# Changing a nanobody against SEC22-like protein B

The target was the vesicle trafficking protein SEC22-like protein B.

Target sequence: MLLLTMIARVADGLPLAASIQEDEQAFRDLQKYQSQAKQLFRKLNEQSPTRCTLEADTMSFHYIIEQGVCYLVLSEANFPKKLAFAFLEDLHSEFDEHRLFYFGYFSPPSVLHF

Starting nanobody, numbered sequentially along the chain: DVQLVESGGGLVQAGGSLGLSCAASGTILSILSAGWYRQAPGKQREMVATSYLSGITNYADSAKGRFTISRDNAKNTVYLQMNSLKPEDTAVYYCNYLLFTRTEGLGNYWGQGTQVTVSS

Predicted starting complex, target first:
Amino acid sequence: MLLLTMIARVADGLPLAASIQEDEQAFRDLQKYQSQAKQLFRKLNEQSPTRCTLEADTMSFHYIIEQGVCYLVLSEANFPKKLAFAFLEDLHSEFDEHRLFYFGYFSPPSVLHF
Amino acid sequence: DVQLVESGGGLVQAGGSLGLSCAASGTILSILSAGWYRQAPGKQREMVATSYLSGITNYADSAKGRFTISRDNAKNTVYLQMNSLKPEDTAVYYCNYLLFTRTEGLGNYWGQGTQVTVSS
Repeated sequence: MLLLTMIARVADGLPLAASIQEDEQAFRDLQKYQSQAKQLFRKLNEQSPTRCTLEADTMSFHYIIEQGVCYLVLSEANFPKKLAFAFLEDLHSEFDEHRLFYFGYFSPPSVLHF
Repeated sequence: DVQLVESGGGLVQAGGSLGLSCAASGTILSILSAGWYRQAPGKQREMVATSYLSGITNYADSAKGRFTISRDNAKNTVYLQMNSLKPEDTAVYYCNYLLFTRTEGLGNYWGQGTQVTVSS
């Protein structure tokens, strides 16, 4: 299943949105994976791949970059890769539709739900 | 705010059928995924079925061929039709939504759960 969803601005790595599975205390490592994702966002640049899968223990990060925004999910390693990327395309489309809501105010990180 | 209203749980005999529904309300801009999870006593919560915006569905192996997830986007409602029920399907069933909202942005929301009991 998908355990973590994050959206970040590529230019500075600023997290724009996040959602985590609330009830899984069995995933104590979720803080670790959030930190790894934030570090990844800080390393992204114009030369970064626009679609990528990164293995992290028994989990996988999948991300896409569209128009200066990174859309990332953490999944279990056995989660279908095609489904993960289909979800990321949907996430991009829906976020972009409401982009002025989040960027038009230059909304502070307070709309990020970590 | 987002509120989830689950219904359709109860007691059913083995081999029977039961339909669950979960309506989401609030300042919802879009639904990225909607699904059902269950938790039996002493076990971890497990995914049963998830429906994604693209129309793709993902089922747990224990649910394939017996359970059908569907949704009505106009009503912001997800359904789980459960057929050929077995005693091992006894659990609390939770609906789950991943949403964009006007007030909270991207959020993951859970229902309070509905009990499903399958007697032999």

All structures and binding effects here were computed rather than measured, so they may be mistaken.

## Candidate 1: Ile56Asp, Phe100Leu, Arg102Pro, Glu104Asn

Predicted binding was improved over the starting nanobody. In CDR3, the smaller Leu100 kept the phenylalanine's contacts with target Glu94, Phe95 and Tyr102 but no longer reached Ile7 or Leu91. Pro102 lay against target Phe101, as arginine had, and Asn104 grazed target His113, where glutamate had made no lasting contact. In CDR2, Asp56 still met target Leu83.

Elsewhere, binder Leu32 gained target Phe87, binder Tyr52 gained Phe79, and binder Asn108 added a hydrogen bond to Ser19. Proline may have stiffened the loop, but no change was isolated. All four were carried into the parent sequence.

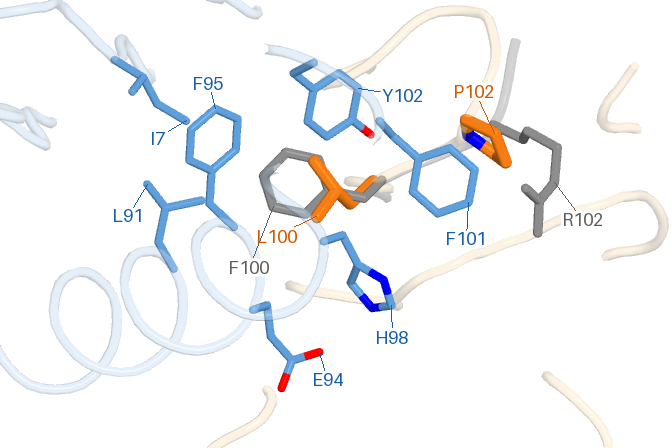
Phe100Leu and Arg102Pro, with old side chains in gray, new ones in orange and target residues, including Glu94, Phe95, Phe101 and Tyr102, in blue. These views use one predicted model apiece and draw its polar contacts as dashes; the text counts only contacts that most of the models share.

## Candidate 2: Tyr52Asp, Leu100Arg, Thr101Val

This set fell far behind the parent sequence in the prediction, with no reliable binding mode. Binder Tyr52 had covered target Phe79, Leu83 and Phe87, while Leu100 had touched Phe95 and Tyr102. Burying charges on these hydrophobic patches was probably costly. Binder Thr101 had bonded to target Tyr102 through its backbone, which valine could also do in principle.

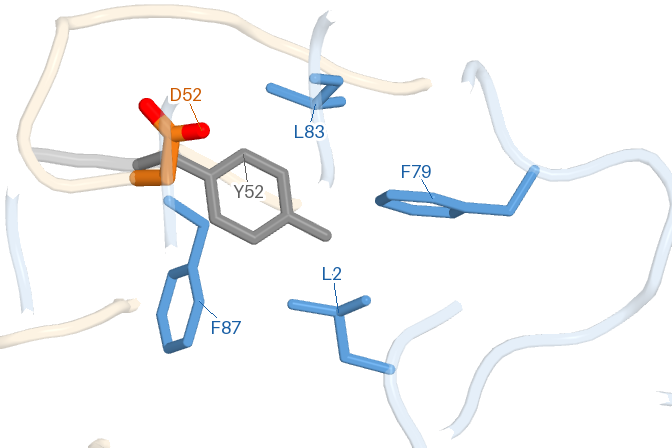
Tyr52Asp laid onto the parent's pose, beside target Phe79, Leu83 and Phe87.

## Candidate 3: Asn58Ile, Thr101Ser, Gly107Ser

These changes outperformed the parent sequence in silico and were all kept. In CDR2, Asn58 had only skimmed target Met1, Phe79 and Leu83, whereas Ile58 settled against Pro80 and Leu83. Ser101 preserved the backbone hydrogen bond to target Tyr102, and Ser107, like glycine, hardly reached target Ser19. Binder Leu106 lost target Ala18, and binder Asn108 lost its bond to Ser19. Better nonpolar packing at 58 was a plausible explanation, though it was not tested alone.

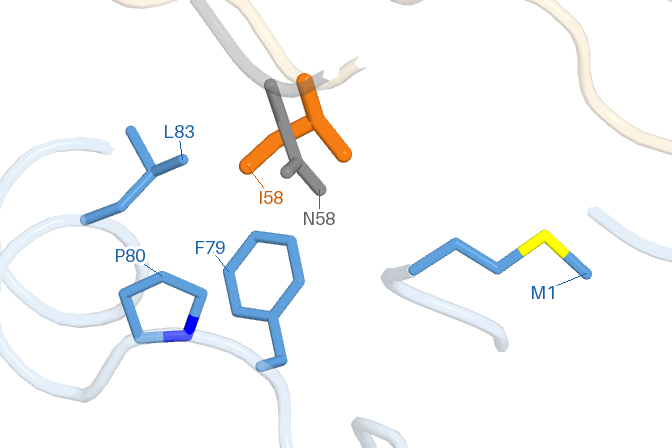
Asn58Ile near target Phe79, Pro80 and Leu83.

## Candidate 4: Ser101Tyr

This CDR3 change was predicted to be deleterious. The backbone hydrogen bond to target Tyr102 disappeared, and the new ring found no stable partner. Binder Leu29 also lost target Phe101, while binder Leu106 traded Ser19 for Ile7 and Ala18. Since both threonine and serine had supported the bond, the bulkier residue may have displaced the loop.

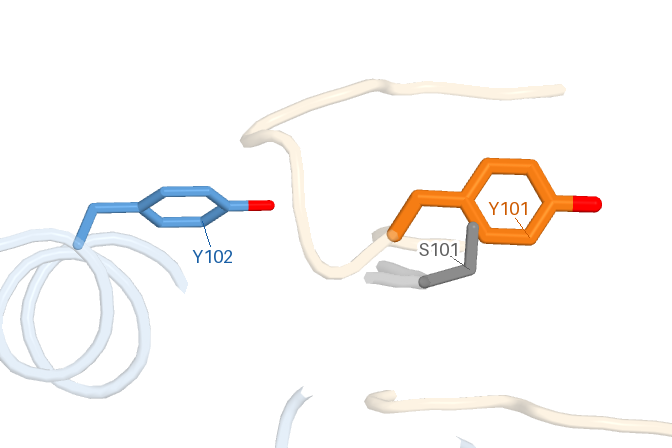
Ser101Tyr and target Tyr102.

## Candidate 5: Leu106Ile

Predicted binding was reduced. In CDR3, Leu106 had rested on the target's strand residues Thr5, Ala17 and Ser19. Isoleucine kept these and added Ile7 and Leu91, so the contacts did not explain the loss. Branching closer to the backbone may have suited this site less well.

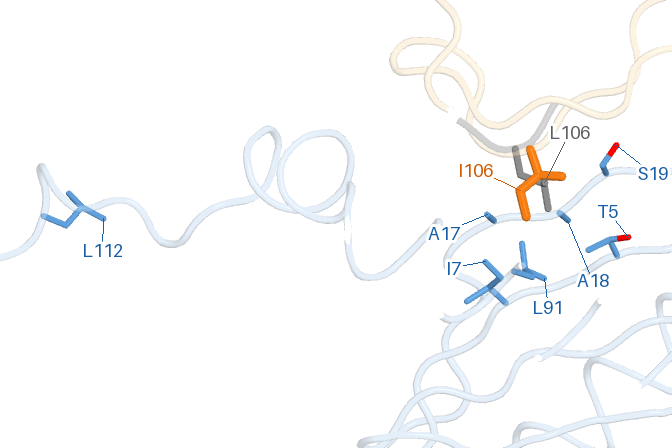
Leu106Ile among target Thr5, Ile7, Ala17, Ser19 and Leu91.

## Candidate 6: Tyr52Leu, Leu53Ala, Ser54Trp

This CDR2 combination underperformed badly in silico, and its placement on the target was uncertain. In the parent sequence, Tyr52 covered the target's Phe87 patch, Leu53 lay against Asp90 and Glu94, and the Ser54 backbone bonded to Asp90. Shrinking two side chains and greatly enlarging the next could have spoiled the fit along this helix.

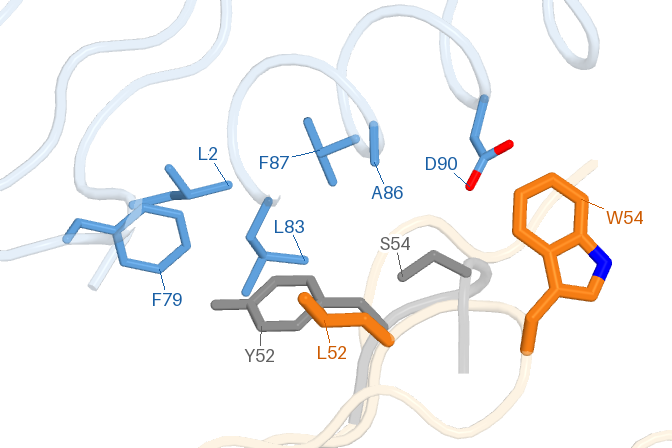
Tyr52Leu and Ser54Trp laid onto the parent's pose, near target Leu83, Phe87 and Asp90.

## Candidate 7: Leu98Met, Leu106Tyr, Asn108Met

These CDR3 changes were predicted to be strongly deleterious, and no dependable complex emerged. Binder Leu98 had touched target Phe87, and Asn108 had hydrogen-bonded to target Gln21. Methionine lacks asparagine's polar amide, and tyrosine may have been too large for the strand site of Leu106, but the effects could not be separated.

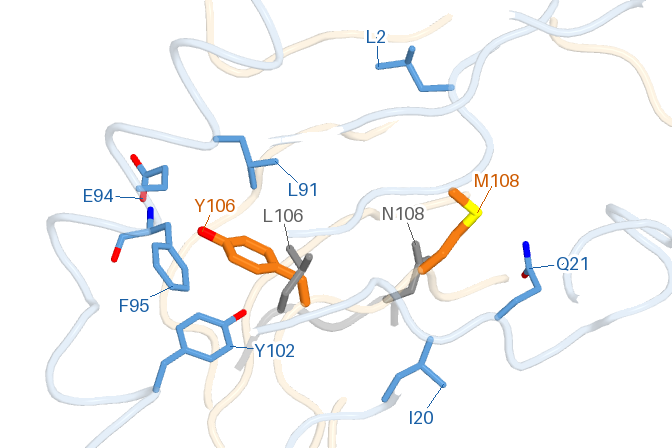
Leu106Tyr and Asn108Met with target residues including Ile20, Gln21, Leu91 and Phe95.

## Candidate 8: Ser30Arg, Leu53Phe, Ile58Leu

The candidate came out well behind in the prediction, without a trustworthy pose. In CDR1, Ser30 had hydrogen-bonded to target Glu94, which binder Leu53 also touched. Enlarging both may have crowded that spot, despite arginine's complementary charge. Leu58 kept the hydrophobicity, but not the shape, of the isoleucine that had met target Pro80 and Leu83.

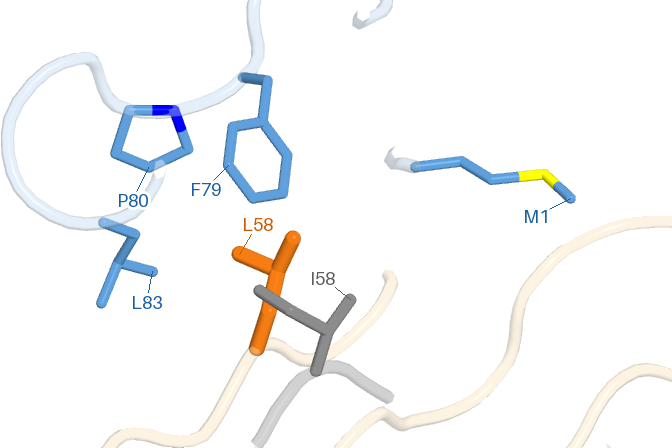
Ile58Leu beside target Phe79, Pro80 and Leu83.

## Candidate 9: Leu106Ser

Predicted binding was sharply reduced. Serine gave up the contacts with target Thr5, Ala17 and Ser19 and only brushed Ala18. Binder Asn108 gained a hydrogen bond to the backbone of target Ile20, which evidently did not compensate. This single change suggested that the strand site needed a substantial nonpolar side chain.

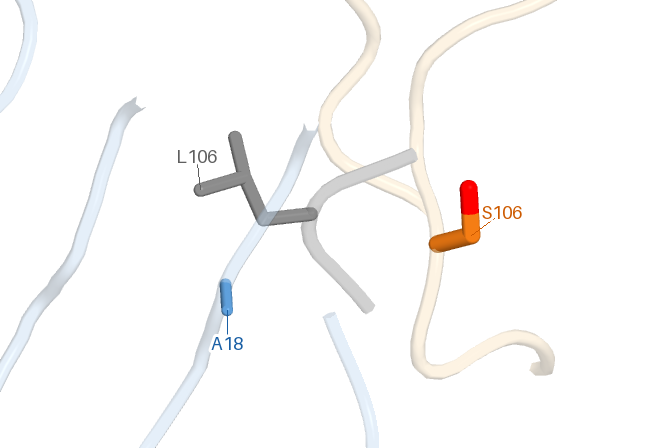
Leu106Ser near target Ala18, with the old binder laid onto the new pose.

## Candidate 10: Leu32Val, Tyr52Val, Ser54Arg

This trio greatly underperformed the parent sequence in silico, leaving no credible pose to inspect. In CDR1, Leu32 had reached target Phe87, Leu91 and Glu94, and it shared Phe87 with binder Tyr52. Two short valines probably covered this surface poorly. Whether Arg54 could retain serine's backbone bond to target Asp90 remained unknown.

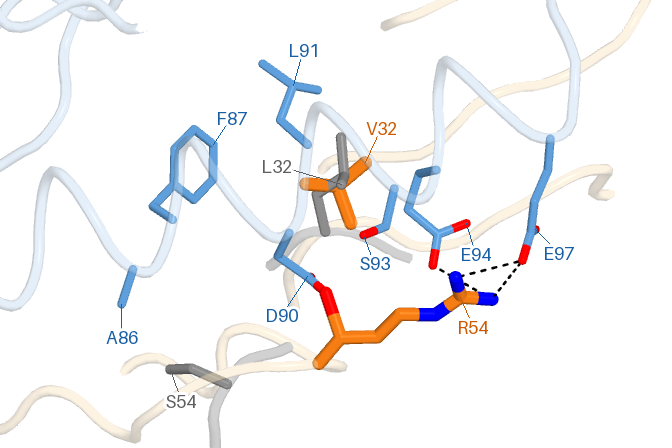
Leu32Val and Ser54Arg near target Phe87, Asp90, Leu91 and Glu94.

## Candidate 11: Ser30Lys

Lysine came out behind in the prediction. It still touched target Glu94, but serine's hydrogen bond was lost and no salt bridge replaced it. The short hydroxyl was apparently better placed than the long, flexible amine, even next to an acidic residue.

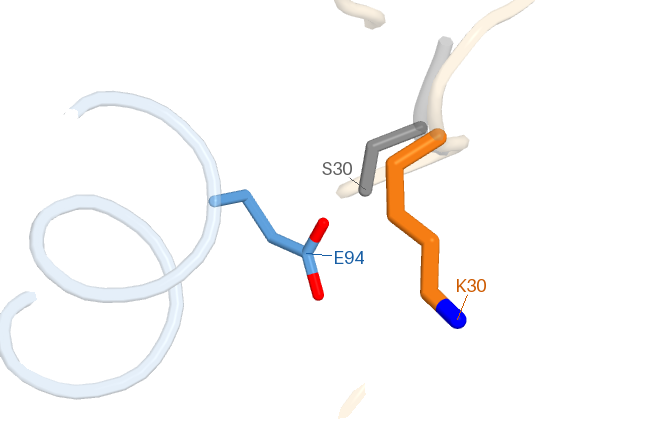
Ser30Lys beside target Glu94.

## Candidate 12: Leu53Arg, Ile58Asn, Pro102Arg, Asn108Tyr

Together, these were predicted to be highly deleterious. Arg53 added a salt bridge to target Glu94, and Arg102 kept the contact with target Phe101. However, Asn58 lost isoleucine's close fit against target Pro80 and Leu83. Tyr108 lay along target Ser19, Ile20 and Gln21 without the former hydrogen bond to Gln21. Binder Leu32 lost target Phe87, and binder Leu106 exchanged Ala17 for Leu91. These scattered losses seemingly outweighed the new charge pair.

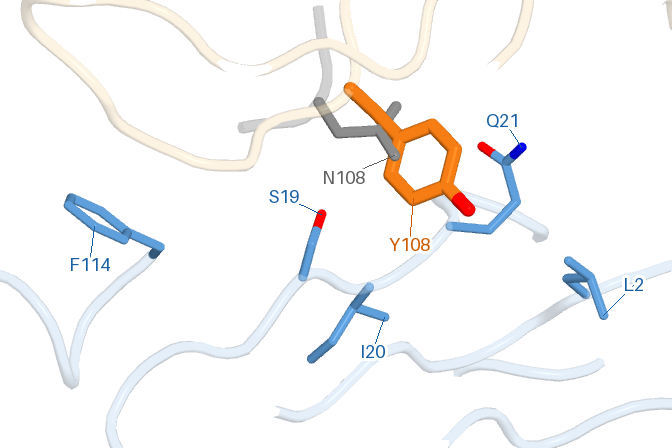
Asn108Tyr against target Ser19, Ile20 and Gln21.

## Candidate 13: Leu106Arg

Arginine underperformed leucine by a wide margin in silico. It left target Thr5, Ala17 and Ser19 and formed a salt bridge with Glu22, while binder Ser107 picked up target Phe114. As with serine, vacating the strand site was the likely cost, and an ionic contact elsewhere did not repay it.

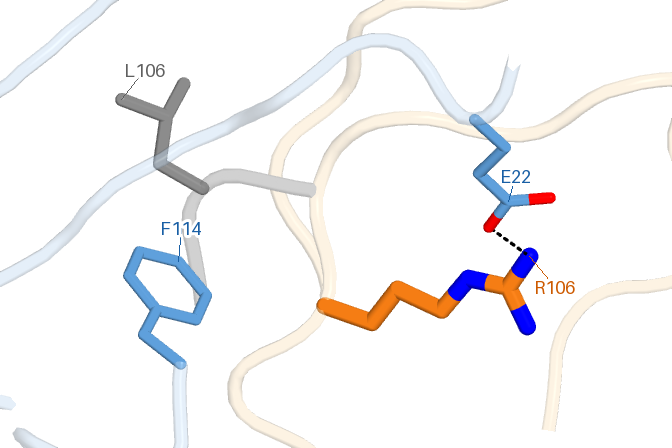
Leu106Arg with target Glu22 and Phe114, the old binder laid onto the new pose.

## Candidate 14: Tyr52Arg, Ser54Pro, Asp56Phe, Leu98Val

Predicted binding was greatly reduced, and the binding mode was unresolved. Arg52 put a charge where tyrosine had met hydrophobic residues, and Val98 shortened another partner of target Phe87. Proline, lacking a backbone NH, may have broken the bond from binder position 54 to target Asp90. Any benefit of Phe56 near target Leu83 could not be judged.

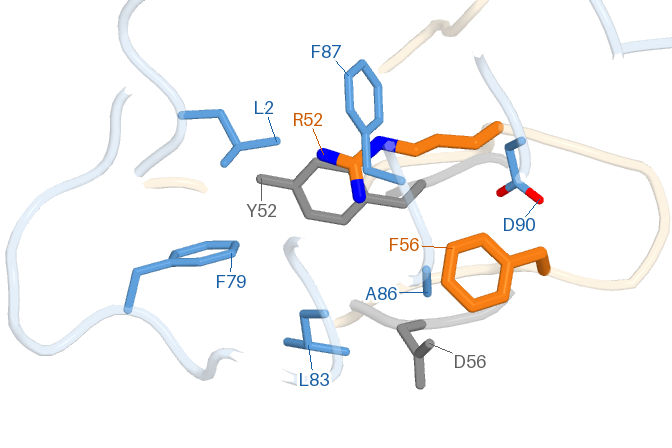
Tyr52Arg and Asp56Phe near target Phe79, Leu83 and Phe87.

## Candidate 15: Ile58Lys, Leu98Phe, Leu100Ile

The combination finished far behind in the prediction. Lys58 touched target Phe79 instead of Pro80 and Leu83, and Ile100 kept target Glu94 and Tyr102 but lost Phe95. Phe98 retained target Phe87 and extended to Thr5 and Ser19. The lost hydrophobic contacts might have been responsible, although the larger ring could also have strained the fit.

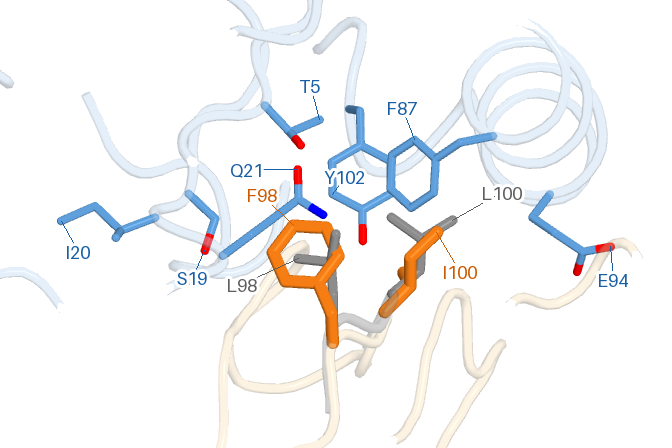
Leu98Phe and Leu100Ile near target Thr5, Ser19, Phe87, Glu94 and Tyr102.

## Candidate 16: Gly105Pro

This CDR3 change was predicted to be beneficial and joined the parent sequence. Glycine had scarcely reached target Tyr102, whereas proline nestled among target Ile7, Ala17, Phe95, Tyr102 and Tyr105. Neighboring binder Leu106 gained target Met6, Ile7 and Ala18 while losing Ser19. The ring probably filled a hydrophobic hollow between strands and helices, and may also have steadied the loop.

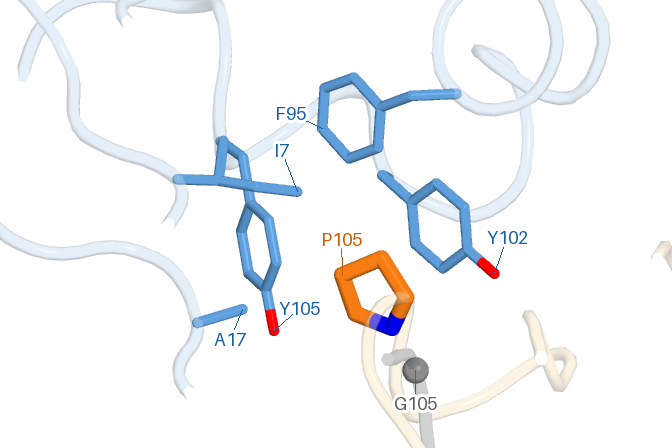
Gly105Pro among target Ile7, Ala17, Phe95, Tyr102 and Tyr105.

## Candidate 17: Ser30Ala, Leu53Lys, Ser107Gly, Asn108Ser

Predicted binding was essentially unchanged, and the parent sequence was retained. Ala30 lost the hydrogen bond to target Glu94, while Lys53 kept leucine's contacts and added a salt bridge to that glutamate. Ser108 lost asparagine's bond, by then to the backbone of target Ile20. Neither residue at binder position 107 held a contact. Gains and losses may have cancelled.

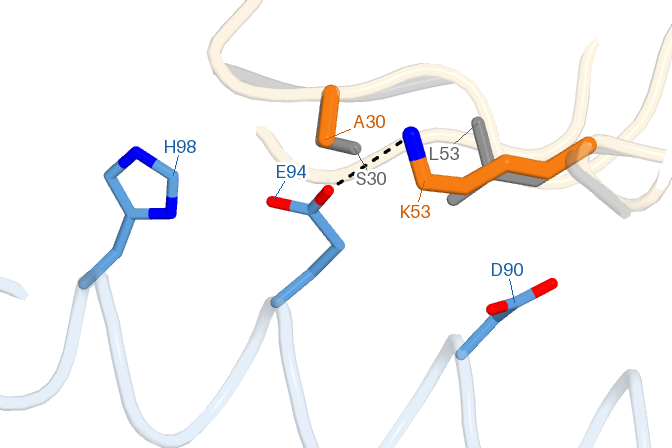
Leu53Lys and Ser30Ala near target Asp90, Glu94 and His98.

## The resulting design

Candidate 16 was the best overall, with a confidently modelled interface and much better predicted binding than the start. It carried Ile56Asp, Asn58Ile, Phe100Leu, Thr101Ser, Arg102Pro, Glu104Asn, Gly105Pro and Gly107Ser.

Final sequence: DVQLVESGGGLVQAGGSLGLSCAASGTILSILSAGWYRQAPGKQREMVATSYLSGDTIYADSAKGRFTISRDNAKNTVYLQMNSLKPEDTAVYYCNYLLLSPTNPLSNYWGQGTQVTVSS

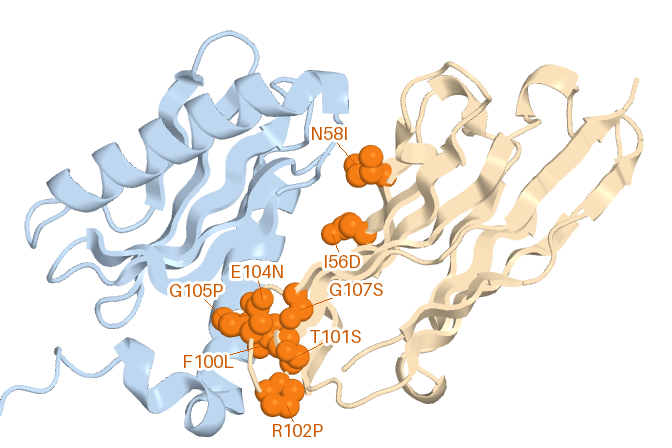
The final complex, with the target in pale blue, the binder in pale orange and side chains differing from the start as orange spheres.

## What the predictions favored

The clearest preferences lay in CDR3. Proline at binder position 105 suited the hollow around target Ile7, Phe95 and Tyr102. On the adjacent strands, leucine at 106 outperformed isoleucine and, by much more, serine and arginine. Small residues at 101 preserved the backbone bond to target Tyr102, whereas tyrosine did not.

The hydrophobic surface from target Phe79 to Leu91 appeared to favor binder Leu32, Tyr52, Ile58 and Leu98, although these were only changed in groups. Binder Leu29, Leu100 and Pro102 added nonpolar contacts further along the helical face. Short polar residues supplied hydrogen bonds: binder Ser30 to target Glu94, the Ser54 backbone to Asp90, and Asn108 to Ile20.

The predictions argued against placing charges on the main hydrophobic patches, shrinking the side chains that covered them, or trading packing for a salt bridge. No candidate with a new salt bridge came out ahead.